# Minibinder variants against an SCP domain-containing protein

The target was an SCP domain-containing protein from the Terrabacteria group.

Target sequence: MLAQVVVLTNREREKAGLAPLGVDPMLCAAADAHSRDMAARDFFAHTSPDGRTVSDRVTALGYRYSRVAENIAAGQTTAEEVVTGWMNSPGHRANILIPQLRQIGVGHATGGEYGTYWTQVFGTQL

Starting binder: DEYERKLAEARRLLRAGRYDELSELMSELARQDEFLASEVLRELARESGGGAFYVSASARVDDDDEAAPLEVRIRPFKRKASDDQ

A model of the two together, with the target as the first chain:
Amino acid sequence: MLAQVVVLTNREREKAGLAPLGVDPMLCAAADAHSRDMAARDFFAHTSPDGRTVSDRVTALGYRYSRVAENIAAGQTTAEEVVTGWMNSPGHRANILIPQLRQIGVGHATGGEYGTYWTQVFGTQL
Amino acid sequence: DEYERKLAEARRLLRAGRYDELSELMSELARQDEFLASEVLRELARESGGGAFYVSASARVDDDDEAAPLEVRIRPFKRKASDDQ
């Protein structure tokens, strides 16, 4: 469940001594759209087939930032699986633990060869 | 041809259970050509059937809009027997 992804992410940040992230509706809209796109067009990449990056997606929704990061995943069926997997990966863990982050958005969709797609977008809003 | 070579190598590593090497191969490929990496990953999922492995990828855009290097991880699911039902 998407709310649990946020809760589990913020628990990991608290363990590391970091401030919790606030849910941002623009970041959620970007994350949801990307998850749906990956499922609908059956791809697994940060860059959409039309060439748009996470930066393009959040900017199009009005999110002005000094920092943006993105974790994606496919195949996991629970929030615990996806967050545990991200925390056990150095690059994904590093994104979750960026001290300057202030907001998070999450998305989830079903479809494609992997069956599930998850997107976690982080930001520091200007 | 590059797709077929990378897919063949990726398939070999997956079938051998060499997930750390597979993850490094896919991370390198994604940094060179993210769409080619995506195509290889899609075919691995199709050939393997549901529940065999999952994937994750990460990206970062810093203050000067430079993306951080992509990381791709492929890991086997850790399941109890009842979860296969």

All structures and outcomes here were computed, not measured, with each change judged by its predicted interface.

## Variant 1

Changing binder Val55 to Tyr and Ser58 to Asn gave a poorer predicted binder. Tyr55 kept its backbone pairing with target Ala74 but no longer packed against it. Asn58 reached target Gly91, while binder Ser56 lost its hydrogen bond to target His92. The larger side chains may have fitted this closely paired strand less well.

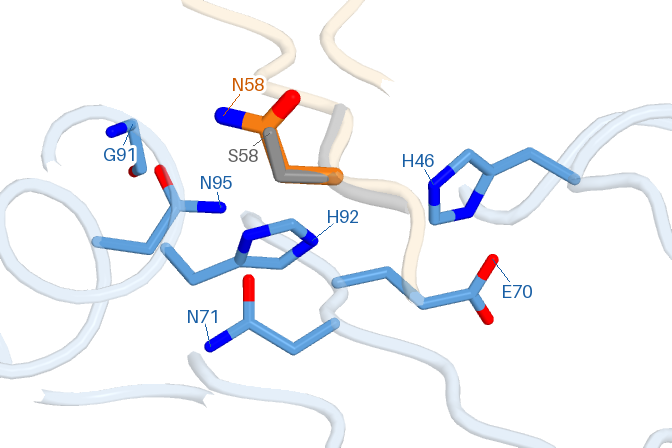
Ser58 to Asn near target His46, Gly91 and His92, with the old side chain gray, the new one orange and target residues blue. Here and below, any dashes link polar atoms that lie close in one sampled model; the text follows the consensus of the predictions, so the two can differ.

## Variant 2

With Glu34 to Lys, Ser38 to Gln, Val55 to Ile and Glu71 to Tyr, the design ranked far lower. It could not be placed reliably on the target. In the parent, Glu34, Ser38 and Glu71 had hydrogen-bonded to the target backbone around Thr47, Phe44 and Gly91, respectively. Disturbing these anchors together may have been too costly.

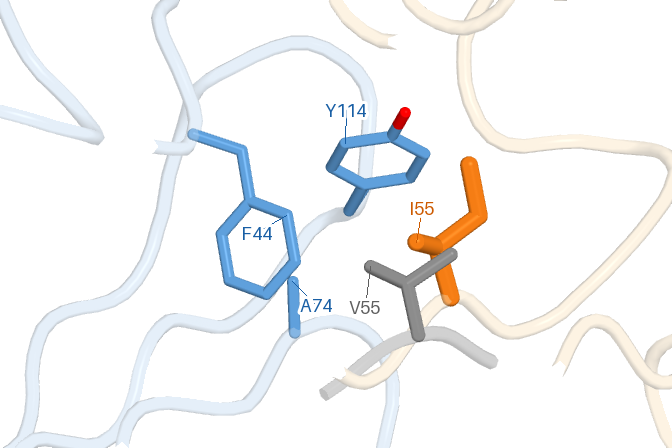
Val55 to Ile beside target Phe44, Ala74 and Tyr114.

## Variant 3

Tyr54 to Val, Ala59 to Leu, Pro69 to Asn and Ala81 to Lys produced a better predicted binder, which became the parent. Val54 still lay against target Gly75 and Gln76. Leu59, like alanine, touched target His46 and paired with the target's Glu70 backbone. Loop positions 69 and 81 made no lasting contact, so the contacts left the gain unexplained.

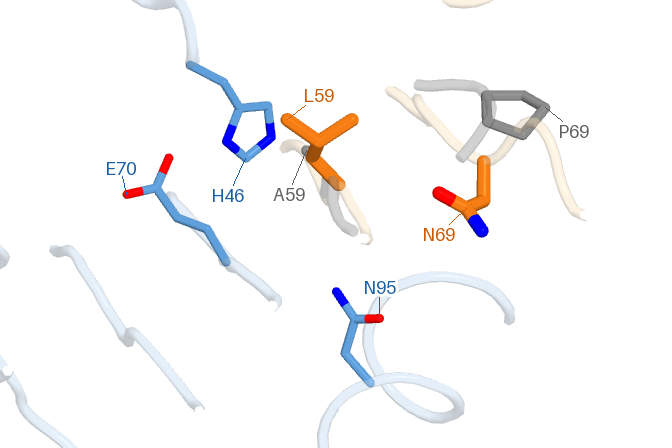
Ala59 to Leu and Pro69 to Asn, shown with target His46, Glu70 and Asn95.

## Variant 4

The combination of Val54 to Phe, Leu59 to Asn, Leu70 to Ile and Arg73 to Tyr ranked lower. Phe54 lost contact with target Gly75, and Ile70 gave up a faint touch on target His46. Tyr73 met target Asn88 and Ser89 instead of His92. Asn59 preserved the backbone bonds, though its polar side chain may have covered target His46 less favorably than leucine.

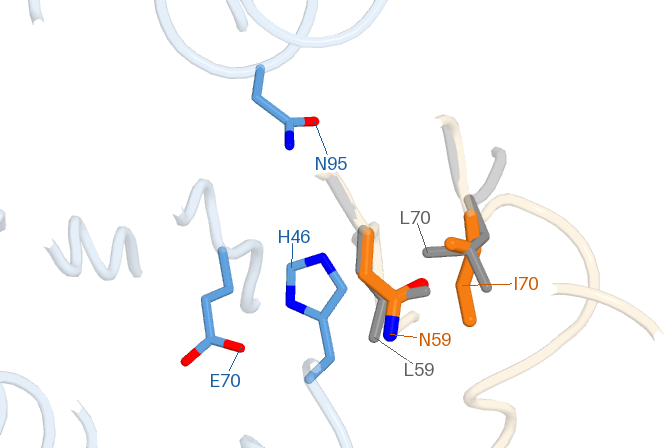
Leu59 to Asn and Leu70 to Ile, with target His46, Glu70 and Asn95.

## Variant 5

Val55 to Ile, Ser56 to Thr, Ser58 to Asp and Arg60 to Ile made a much poorer predicted binder. Ile55 added a backbone bond to target Gln76, Thr56 reached target Trp86, and Asp58 touched target Gly91. Ile60, however, lost arginine's hydrogen bond to target Asn95 and its contact with target Ile98. That loss, or crowding along the strand, may have outweighed the additions.

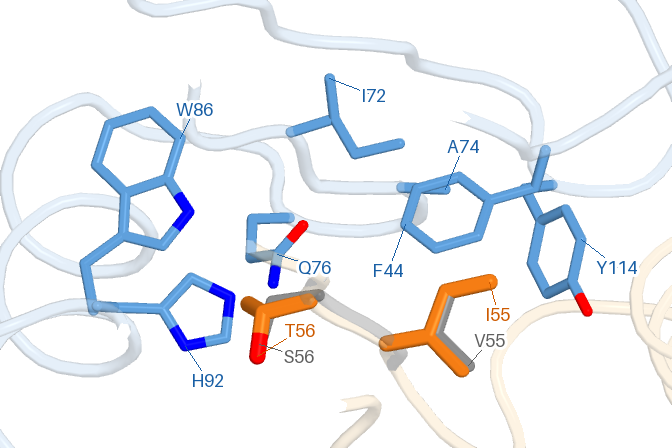
Val55 to Ile and Ser56 to Thr among target Phe44, Ala74, Gln76, Trp86 and His92.

## Variant 6

A variant carrying Phe35 to Gln, Val54 to Phe, Ser56 to Lys and Arg73 to Lys ranked below the parent. Gln35 gained a hydrogen bond to the target's Thr47 backbone, and Phe54 kept valine's partners. Lys56 extended to target Gly85 and Trp86 but lost serine's hydrogen bond to target His92, a plausible cost. Lys73 only grazed the target, and binder Arg60 sat near the like-charged target Arg67.

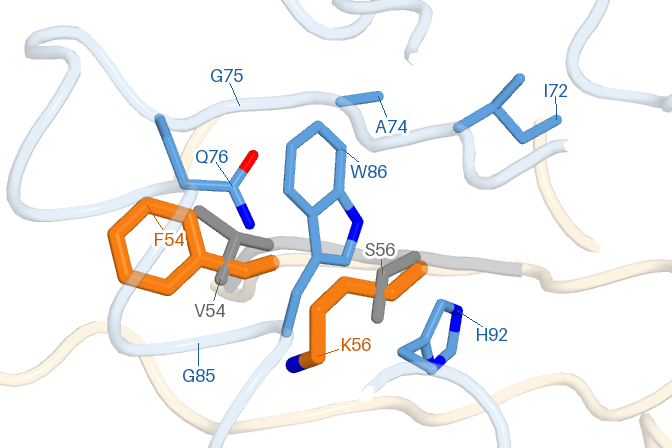
Ser56 to Lys and Val54 to Phe, with target Gly75, Gln76, Gly85, Trp86 and His92.

## Variant 7

After Val54 to Thr, Asp63 to Gln, Leu70 to Ser and Phe77 to Glu, the design was a poorer predicted binder. Thr54 retained valine's contacts, Gln63 paired with the target's Ser66 backbone, and Ser70 made no persistent contact. Phe77 had rested against target Glu81; glutamate put another negative charge there, probably causing repulsion.

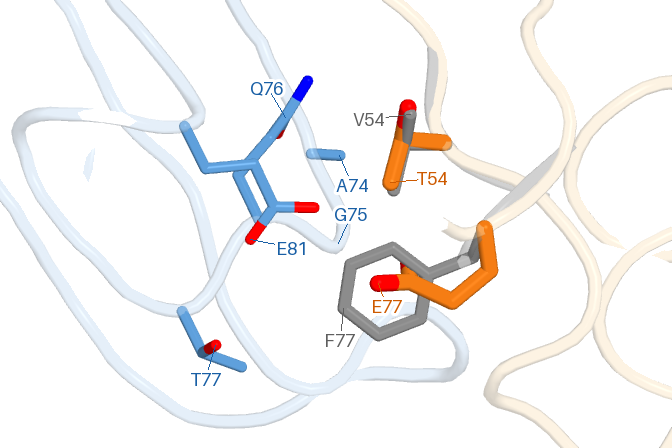
Val54 to Thr and Phe77 to Glu near target Gly75, Gln76 and Glu81.

## Variant 8

Val54 to Tyr, Ser56 to Ala, Leu59 to Ala and Leu70 to Glu ranked much lower. The binder shifted on the target. Ala56, lacking a hydroxyl, lost the hydrogen bond to target His92, and Tyr54 no longer met target Gly75. Ala59 kept its backbone bonds, but binder Ala57 and Glu70 were both off target His46, suggesting a less snug fit.

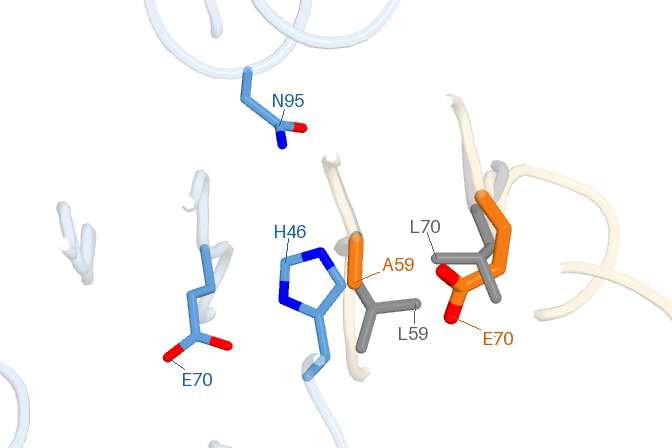
Leu59 to Ala and Leu70 to Glu, with target His46, Glu70 and Asn95.

## Variant 9

The replacements Ser38 to Trp, Ala57 to Thr, Ser58 to Leu and Phe77 to Val yielded a far poorer predicted binder. Trp38 lay against target Phe43 and Phe44 but lacked serine's hydrogen bond. Thr57 bonded to target His46 through its side chain instead of its backbone, Leu58 touched target Gly91, and Val77 left target Glu81. Bulk at 57 and 58 may have strained the strand pairing.

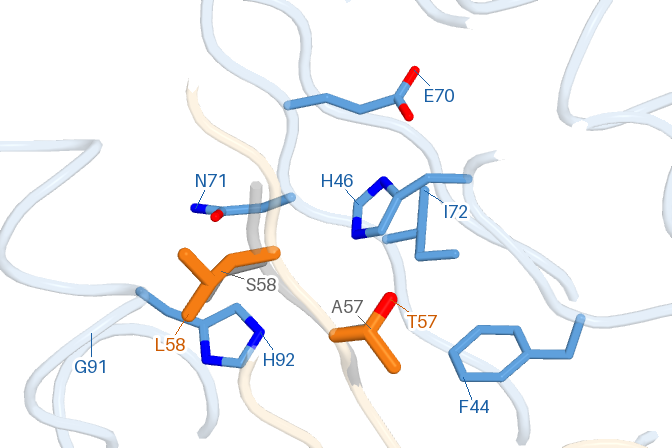
Ala57 to Thr and Ser58 to Leu among target Phe44, His46, Ile72, Gly91 and His92.

## Variant 10

Reverting Val54 to Tyr and Leu59 to Ala ranked lower. Both positions kept their partners, but binder Ala57 stopped packing against target His46, while binder Phe77 regained target Gly75 and Gln76. Because Asn69 and Lys81 remained, the comparison suggested that Val54, Leu59 or both had contributed to variant 3's gain.

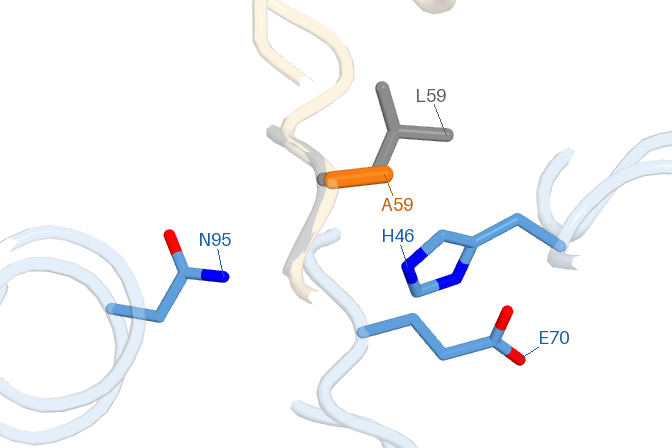
Leu59 to Ala beside target His46, Glu70 and Asn95.

## Variant 11

Gln32 to Arg, Ala68 to Ser, Arg73 to Asp and Arg79 to Asn ranked higher, and all were carried forward. Only position 73 touched the target consistently, with aspartate meeting Ser89 where arginine had met His92. This small change did not clearly explain the improvement, and no replacement could be credited alone.

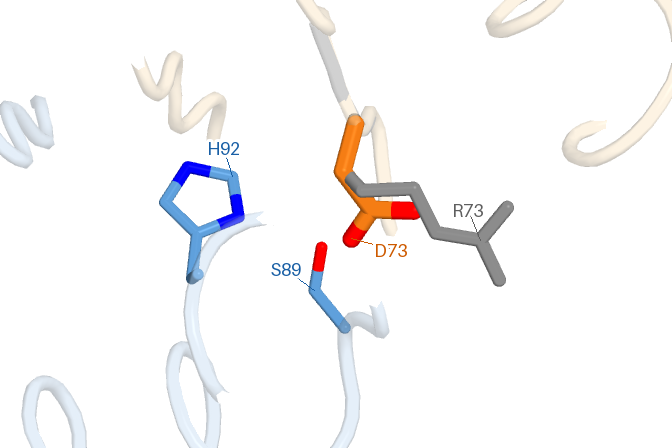
Arg73 to Asp with target Ser89 and His92.

## Variant 12

With Leu59 to Glu, Arg60 to Lys, Arg75 to Tyr and Phe77 to Ser came a poorer predicted binder. Glu59 placed a negative charge near target Glu70, Lys60 lost the hydrogen bond to target Asn95, and Ser77 left target Gln76 and Glu81. These costs apparently exceeded gains such as Tyr75's hydrogen bond to target Gln76 and a salt bridge between binder Asp62 and target Arg67.

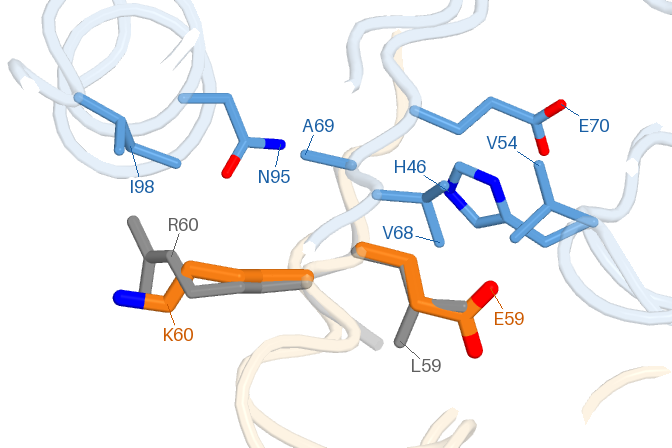
Leu59 to Glu and Arg60 to Lys near target His46, Ala69, Glu70, Asn95 and Ile98.

## Variant 13

Arg46 to Asp, Ala57 to Pro, Leu59 to Trp and Glu71 to Met ranked far below the parent. No dependable binding arrangement emerged. Proline lacks the amide hydrogen used in strand pairing, so it may have broken Ala57's link to target Ile72. Asp46 could also have repelled target Glu113, and methionine was ill-suited to Glu71's hydrogen bond with target Gly91.

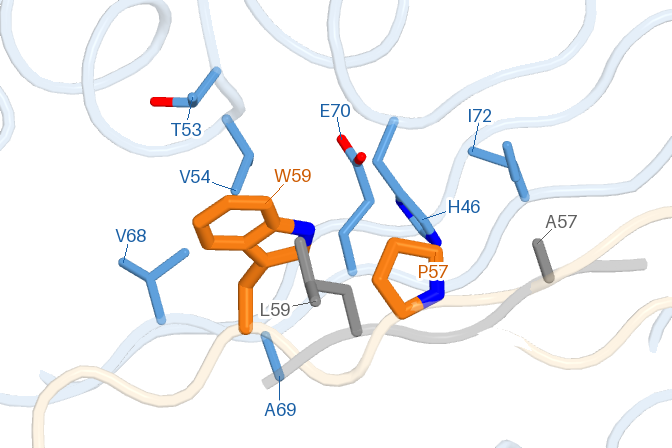
Leu59 to Trp and Ala57 to Pro, overlaid on the parent's pose with target His46, Glu70 and Ile72.

## Variant 14

Changing Glu34 to Asn and Arg60 to Tyr gave a better predicted binder and the next parent. Asn34 kept only the hydrogen bond to target Thr47's side chain. Tyr60 gave up target Ala69 and Asn95, retained Ile98, and both packed against and hydrogen-bonded to target Arg67. A neutral ring plausibly suited that positive neighbor better than arginine. Binder Asp63, Asp65 and Asn69 also gained hydrogen bonds to target Ser66, Tyr65 and Gly91, respectively. Neither replacement was tested alone.

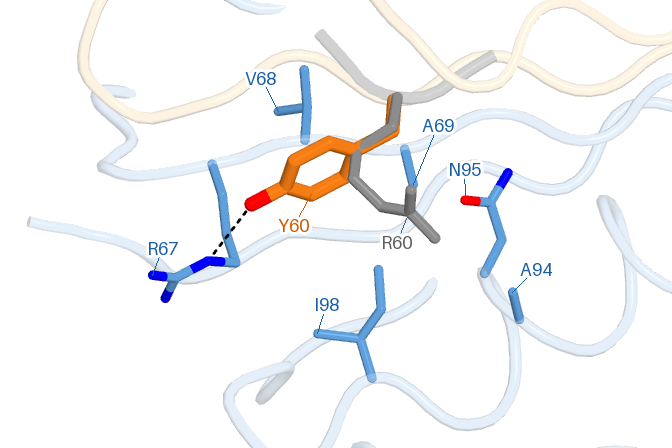
Arg60 to Tyr beside target Arg67, Ala69, Asn95 and Ile98.

## Variant 15

The pair Arg46 to Met and Ser58 to Asp ranked much lower. Met46 still touched target Glu113, but without a complementary charge. Asp58 packed against target Gly91, while binder Asn69 lost its hold there and binder Arg42 lost its hydrogen bond to target Asp42. Each larger residue tried at 58 had reached target Gly91 in a lower-ranked variant, suggesting limited room.

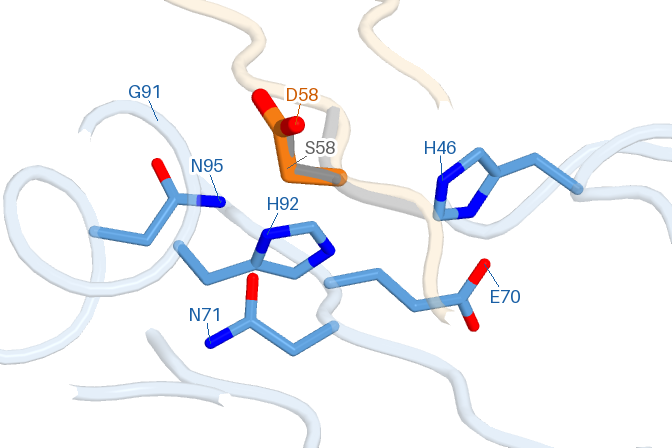
Ser58 to Asp near target His46, Gly91, His92 and Asn95.

## Variant 16

Ala57 to Val, Leu59 to Tyr, Tyr60 to His and Asp73 to Glu made a far poorer predicted binder. Its position on the target was uncertain. Ala57 had nestled among target Phe44, His46 and Ile72, where branched valine may not have fitted. Tyr59 added bulk nearby, and His60 might not have reproduced tyrosine's contacts with target Arg67.

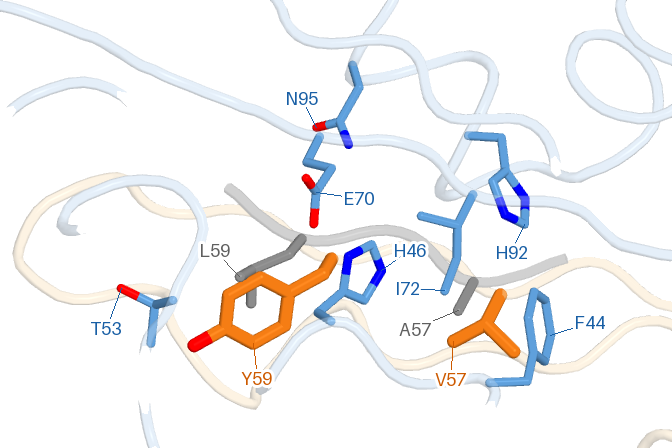
Ala57 to Val and Leu59 to Tyr, with target Phe44, His46, Glu70 and Ile72.

## The resulting design

Variant 14 was the best design, combining its replacements with those of variants 3 and 11. It ranked far above the start and had a confidently predicted interface.

Final binder: DEYERKLAEARRLLRAGRYDELSELMSELARRDNFLASEVLRELARESGGGAFVVSASLYVDDDDEASNLEVDIRPFKNKKSDDQ

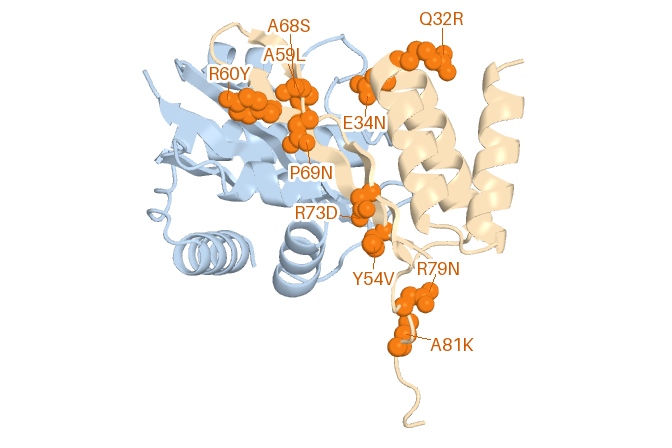
The final complex, with the target pale blue, the binder pale orange and side chains differing from the start as orange spheres.

## What the predictions favor

The predictions favor a binder strand whose residues 55, 57, 59 and 61 pair with the backbone of target Ala74, Ile72, Glu70 and Val68. Its preferred side chains were compact valines at 54 and 55, Ser56 to hydrogen-bond with target His92, small Ala57 and Ser58, leucine at 59 against target His46, and tyrosine at 60 against target Arg67 and Ile98.

Around that strand, the favored binder used polar Asn34 and Ser38 to bond with target Thr47 and Phe44, and Arg42 and Arg46 beside the acidic target Asp42 and Glu113. Binder Asn69 and Glu71 bonded to the target's Gly91 backbone, while Phe77 covered target Gln76 and Glu81.

Since replacements always came in groups, these preferences are inferences. The predictions argue against enlarging binder positions 55 to 58, putting proline in the paired strand, removing the polar anchors, and placing acidic side chains near target Glu70, Glu81 or Glu113.